# What a binder needs on the DUF2785 domain protein

The target is a DUF2785 domain-containing protein from Streptomyces, and the binder is a small protein of 66 residues.

Target sequence: MTAALVDWPSLAADGFPYPAHIPASRLVDELAVALVSRDPEVRDDGAYAAATHWIRKGRLDAVLEELGDSAAGRFSHREVQARTFAPLILSAVLTRAAAVPGLVPQEAAERWHAAFSAWYPQERDTRGWDDSLGWLHAVAHGADAVAAFAKVLPHPGATSGQPRILQLHVSVFSLTGRHPAHTQFEQA

Starting binder, the first current lead: MTREELLEFVRQEARKIVESYKEQYEEARRSGGKNAEEAWRRFRESEERNAEVLEVIREILAELLS

Co-folded model of the target and the binder:
Amino acid sequence: MTAALVDWPSLAADGFPYPAHIPASRLVDELAVALVSRDPEVRDDGAYAAATHWIRKGRLDAVLEELGDSAAGRFSHREVQARTFAPLILSAVLTRAAAVPGLVPQEAAERWHAAFSAWYPQERDTRGWDDSLGWLHAVAHGADAVAAFAKVLPHPGATSGQPRILQLHVSVFSLTGRHPAHTQFEQA
Amino acid sequence: MTREELLEFVRQEARKIVESYKEQYEEARRSGGKNAEEAWRRFRESEERNAEVLEVIREILAELLS
């Protein structure tokens, strides 16, 4: 294994300065390696935090499609932490794409949506925490990605009031004790 | 409820669970002495309950994707 160009915990301690001496496409490769790390200081506190910071600031605009393709490719990764952090990267990429039209072709967002949709309902590891891997949160990370896809892709025609969705909505209320907002399903 | 409102509702419920998780983890981590075993047991029990809610949330989100 070649030495990493980025010391992710150190970068995080310094407040995520953008490493301008590293070509952006090479930085995508460094992020891809770190985002599969079993060490949460590298993966979570380092690479994920850095990526979202730089994406939000527009520092990675030239490589957004590469970042999205890399993340979508990790939904089939054998390690759970790689799968559960991929939706976070997609969420950041899609949010930036929605804010700056033209940065990401719609076809790329559709490609990522297809990959995410094939994976998200099938993920069996829904733990929030693991003693060695740290935070995982597949479901919550996926929820953020669903919201981000909605910003970029027109939503399908599914509406509130469908019997399946209504029943699931009631189940959330029953389990949490928190009533959904004042809105009735027929108001959708 | 519109599709967008339902999506935001379930996303916020998932966020609340994550935040509660982090608070409970930190409380358990700071616990010492004879209270540590009980604090970690409460955390694990909360994790099981949260898993049930999160699975229903995912089912809603999966329906919204299709």

Every structure and binding effect described here is computed from predicted structures; none has been measured.

## 1. F9L and L61Q

What happens when the binder changes from F to L at position 9 and from L to Q at position 61? F9, on helix 1, lies against the target's H169, V172 and P180. L61, on helix 2, sits among the target's Y120, A143 and V146.

Computed binding goes down sharply, and the current lead stays. The model finds no reliable placement for this mutant, so there are no new contacts to read. Polar Q61 probably suits the largely greasy surroundings of L61 poorly, but the pair cannot show which replacement does the harm.

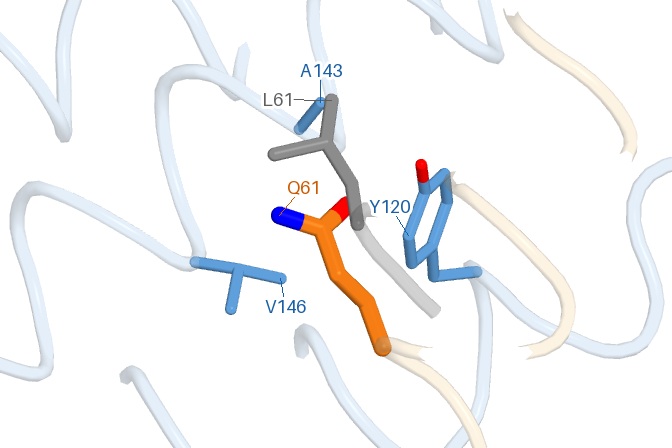
Close-up of L to Q at binder position 61, old side chain gray and new one orange, with the target's Y120, A143 and V146 in blue. Each close-up shows one of several predicted models, with close polar atoms joined by dashes; the text follows the consensus of the predictions, so the two can differ.

## 2. R11D and V18Q

Can helix 1 of the binder take R to D at position 11 together with V to Q at position 18? R11 forms a salt bridge with the target's D144 and touches A143. V18 rests on the target's H137.

It seems not: computed binding goes down by a large margin, and the mutant is dropped. D11 now sits near D144, negative beside negative, and that repulsion is a likely contributor. Binder R15 picks up a salt bridge with D144, while Q18 keeps H137 and adds A140. Position 18 is not cleared of blame, since both replacements came together.

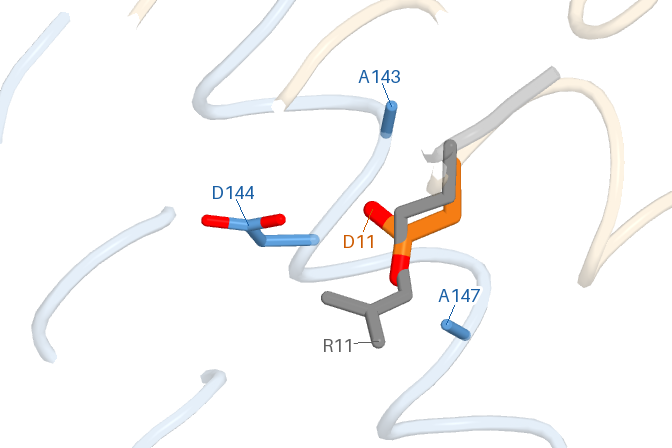
Close-up of R to D at binder position 11, with the target's A143, D144 and A147.

## 3. M1Y and L61Q

How does Q at position 61 fare when its partner is M to Y at position 1? M1, in the binder's leading loop, touches the target's T183 and pairs backbone to backbone with Q184. L61 has the same Y120, A143 and V146 neighbors as before.

Computed binding goes down heavily again, so the current lead is unchanged. This time the pose is readable. Q61 hydrogen-bonds to the target's Y120 and to the backbone of A143, still touching A143 and V146, while Y1 moves to F185. Binder E13 loses its salt bridge with the target's R178. The new polar bonds apparently do not repay what is lost, though Y1 may share the cost.

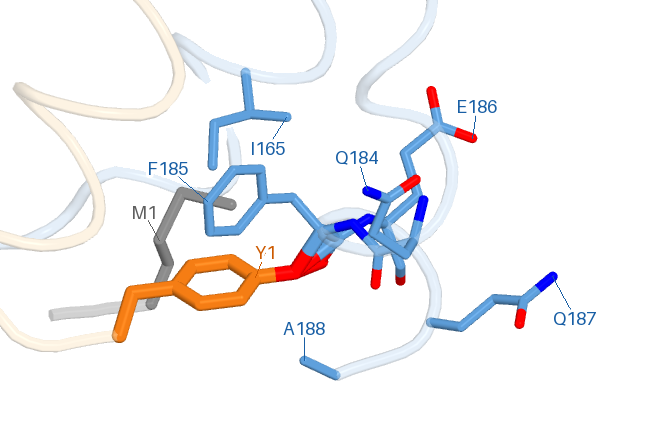
Close-up of M to Y at binder position 1, the old binder laid onto the new pose, with the target's I165, Q184, F185, E186, Q187 and A188.

## 4. A14G and E52D

Do two small trims matter, A to G at position 14 and E to D at position 52? A14, on helix 1, touches the target's A140. E52, on helix 2, only grazes the target's L175.

They do, at least together: computed binding goes down a long way, and neither is kept. No dependable pose emerges, so the contacts cannot explain the fall. Glycine lacks the small side chain that A14 offers to A140, which may be part of the cost.

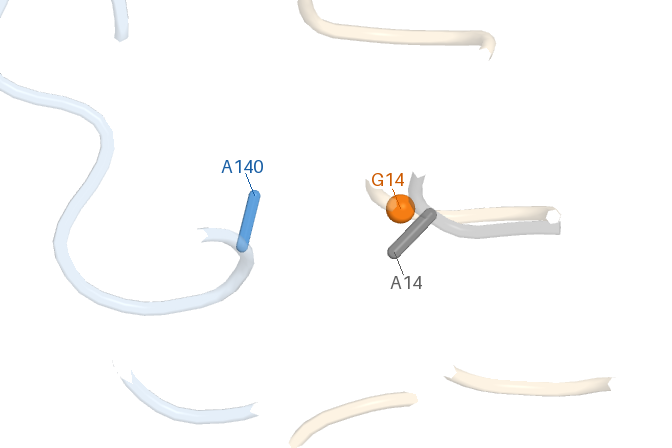
Close-up of A to G at binder position 14, with the target's A140.

## 5. M1Y and K22V

What if Y at position 1 comes instead with K to V at position 22? M1 still holds the target's T183 and the backbone of Q184. K22, on helix 1, lies along the target's W135.

Here too computed binding goes down greatly, and the current lead remains the starting design. Y1 now touches the target's H169, V22 keeps W135, and binder R58 loses its hydrogen bond to the backbone of Y120. These shifts do not clearly account for so large a drop. Y1 appears in two failing mutants, each time with company.

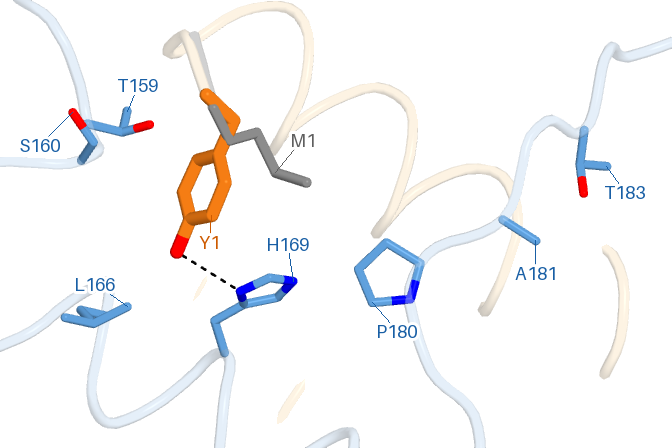
Close-up of M to Y at binder position 1, with the target's T159, S160, L166, H169, P180, A181 and T183.

## 6. L7I and F9A

Is a large side chain needed at position 9? This mutant changes L to I at position 7 and F to A at position 9, both on helix 1. L7 touches the target's V146 and A147; F9 covers H169, V172 and P180.

Computed binding goes up, and both replacements carry forward into a new current lead. I7 keeps V146 and A147, while A9 has no steady contact with the target. The bulk of F9 therefore seems unnecessary, although the gain itself is not explained: binder E59 even loses its salt bridge with the target's R164. Binder L65 gains a hydrogen bond from its backbone to H113.

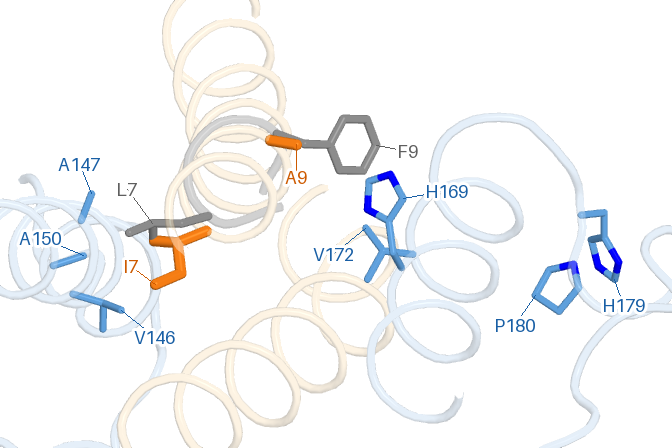
Close-up of L to I at binder position 7 and F to A at position 9, with the target's V146, A147, A150, H169, V172, H179 and P180.

## 7. Y25I and A62V

Must the residue facing two tryptophans be aromatic? Y becomes I at position 25, on helix 1, and A becomes V at position 62, on helix 2. Y25 touches the target's W129 and W135; A62 touches P121.

Computed binding goes up once more, so both replacements join the current lead. I25 holds on to both tryptophans, and V62 reaches Y120 as well as P121. The larger greasy side chain at 62 plausibly helps, but the two effects are not separated.

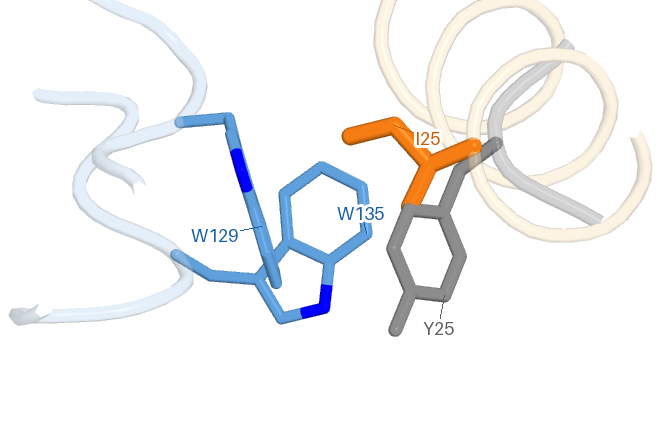
Close-up of Y to I at binder position 25, with the target's W129 and W135.

## 8. E52R and E55D

Does charge matter at the edge of helix 2? The replacements are E to R at position 52 and E to D at position 55. E52 touches the target's L175, and E55 only brushes T126.

Computed binding stays level, and the current lead is kept. R52 has a fainter touch on L175, and D55 has no steady contact. With so little at stake in either place, the flat result is unsurprising.

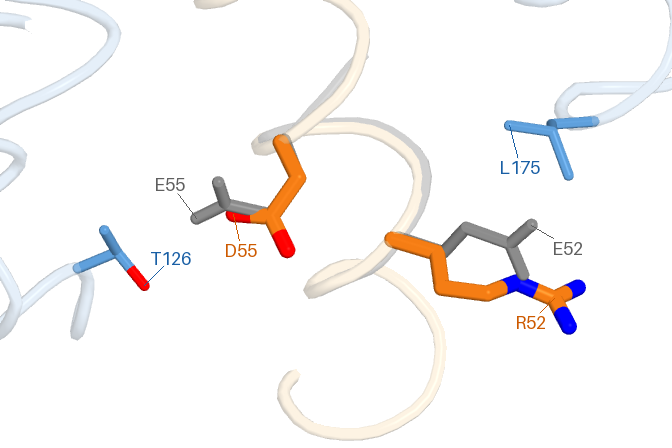
Close-up of E to R at binder position 52 and E to D at position 55, with the target's T126 and L175.

## 9. K16R and L65M

Can one greasy side chain stand in for another near the end of helix 2? L becomes M at position 65, and K becomes R at position 16 on helix 1. L65 touches the target's H113, F116 and S117, and its backbone bonds to H113. K16 has no steady contact.

Computed binding holds steady, so nothing is carried forward. M65 keeps the backbone bond, F116 and S117, and adds Y120 and V146. R16 lies near the target's R178, a like charge with no visible penalty. Methionine probably serves here because it is also greasy and of similar size.

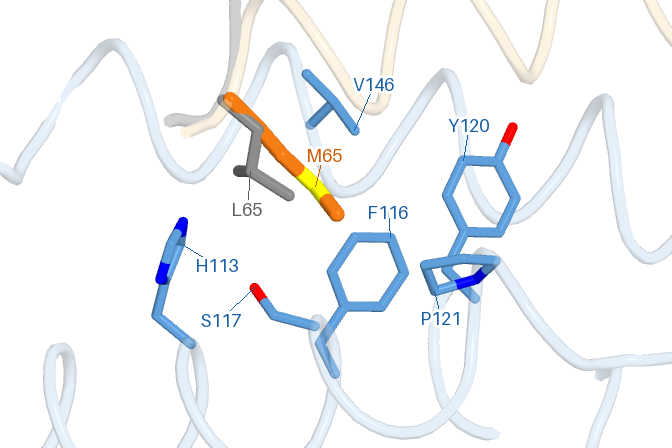
Close-up of L to M at binder position 65, with the target's H113, F116, S117, Y120, P121 and V146.

## 10. Y21D and A51D

Will an acid do at position 21? Y becomes D there, on helix 1, and A becomes D at position 51, on helix 2. Y21 touches the target's G128, W135 and H137; A51 touches nothing steadily.

Computed binding barely moves, and the current lead stands. D21 keeps W135 and gains a hydrogen bond to H137, which may offset the lost aromatic surface. D51 still makes no steady contact.

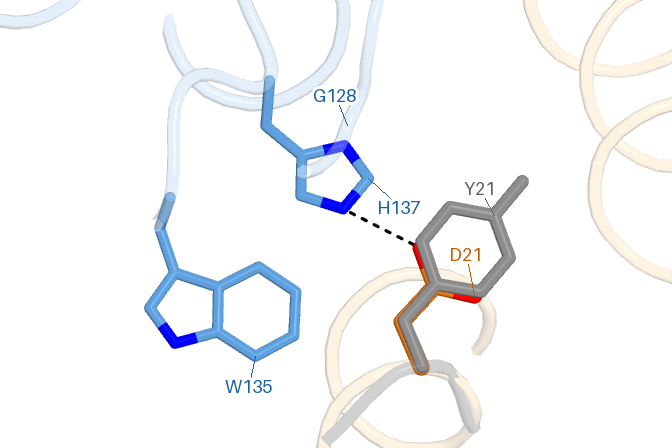
Close-up of Y to D at binder position 21, with the target's G128, W135 and H137.

## 11. M1E and R11L

Is the salt bridge to D144 indispensable? R becomes L at position 11, removing the charge, and M becomes E at position 1. In the current lead, R11 touches the target's A143 and D144 and bridges to D144, while M1 touches H169.

Computed binding is essentially unchanged, so the lead is not replaced. L11 still touches A143 and D144, and the backbone of E1 bonds to S160. Leucine's greasy contact may make up for the missing charge pair, and unlike aspartate it brings no repulsion.

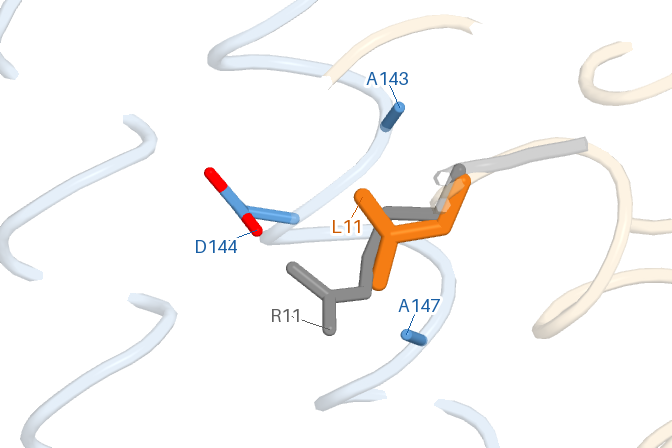
Close-up of R to L at binder position 11, with the target's A143, D144 and A147.

## 12. K16M and F43M

What does F43 contribute? F becomes M at position 43, on helix 2, alongside K to M at position 16. F43 lies against the target's W129; K16 has no steady contact.

Computed binding goes down, and the current lead survives. M43 loses W129, while M16 gains R178. Losing the aromatic contact with W129 is a likely reason, though K16M is not ruled out.

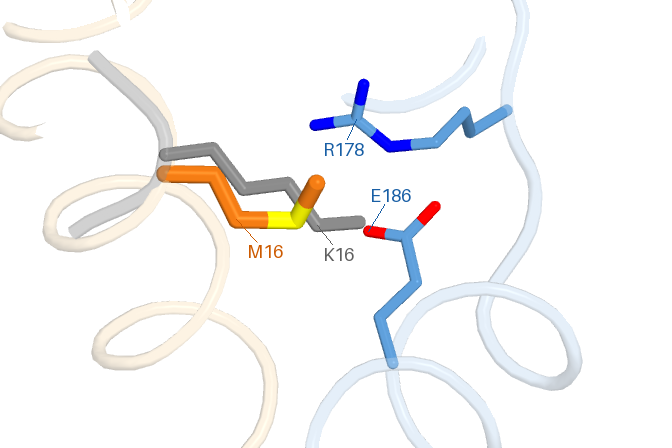
Close-up of K to M at binder position 16, with the target's R178 and E186.

## 13. L54M and E55S

Does helix 2 accept L to M at position 54 with E to S at position 55? L54 touches the target's V139, and E55 hardly meets T126.

Computed binding shows no real change, and the lead stays put. M54 keeps V139, as one greasy side chain replacing another might, and S55 has no steady contact.

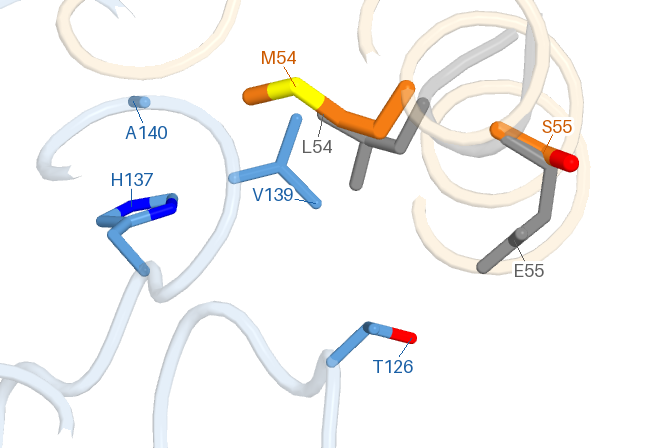
Close-up of L to M at binder position 54 and E to S at position 55, with the target's T126, H137, V139 and A140.

## 14. E59L and I60N

Can polarity be swapped between neighbors on helix 2? E becomes L at position 59 and I becomes N at position 60. E59 touches the target's L168; I60 touches L168 and V172.

Computed binding remains about where it was, so neither is adopted. L59 loses steady contact, but N60 keeps both L168 and V172, which may be why its polarity costs little.

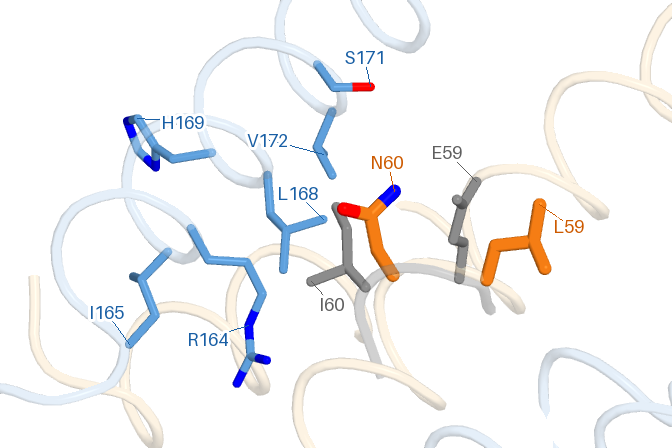
Close-up of E to L at binder position 59 and I to N at position 60, with the target's R164, I165, L168, H169, S171 and V172.

## 15. V10L and S66T

Is there anything to gain at two quiet positions? V becomes L at position 10, on helix 1, and S becomes T at position 66, in the closing loop. Neither original residue has steady contact.

Computed binding is flat, and the current lead is retained. L10 grazes the target's H169 and V172, and the backbone of T66 bonds to H155. These additions seem too slight to matter.

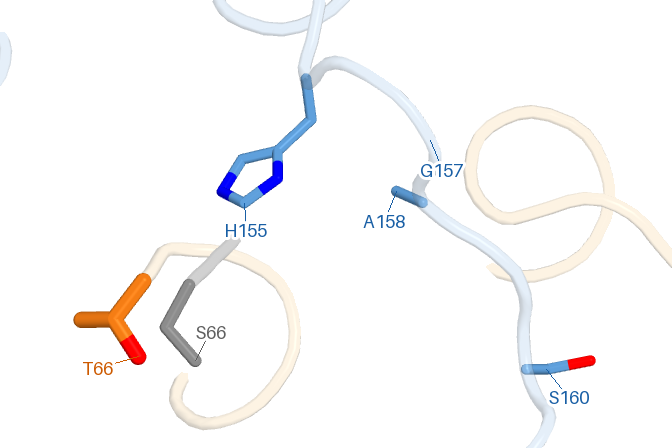
Close-up of S to T at binder position 66, with the target's H155, G157, A158 and S160.

## The best design and what this target wants

The overall best is the mutant from trial 7, which carries L7I, F9A, Y25I and A62V. Its computed binding is far above that of the starting design.

Final binder: MTREELIEAVRQEARKIVESYKEQIEEARRSGGKNAEEAWRRFRESEERNAEVLEVIREILVELLS

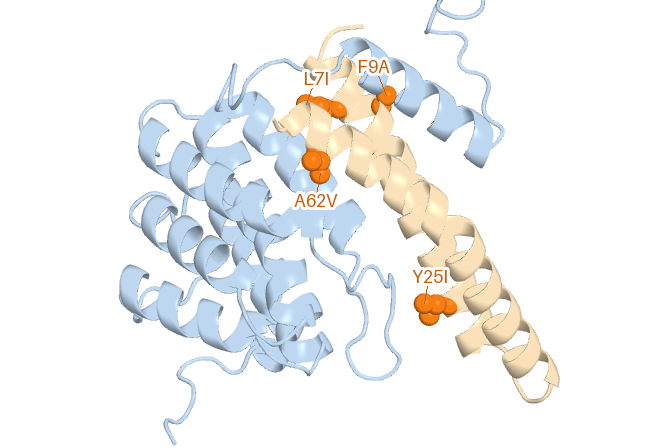
The whole final complex, target pale blue and binder pale orange, with the side chains that differ from the start as orange spheres.

The predictions favor a greasy center on helix 2. L61 fills the site formed by the target's Y120, A143 and V146, and both mutants with glutamine there fall far, though each carries a second replacement. V62 extends this surface over Y120 and P121, while L or M serves at positions 54 and 65.

Around the target's W129 and W135, isoleucine is enough at position 25, but F43 looks worth keeping. At position 11, near D144, arginine or leucine is compatible with strong computed binding; an acid is best avoided. Position 9 does not need bulk, and A14 is safer left alone than cut to glycine.

Tyrosine at position 1 is a doubtful choice, for reasons the contacts leave open. Positions 52 and 55 tolerate several changes, so they offer room for other design needs. Because the edits came in pairs, single replacements would be the way to test each of these lessons.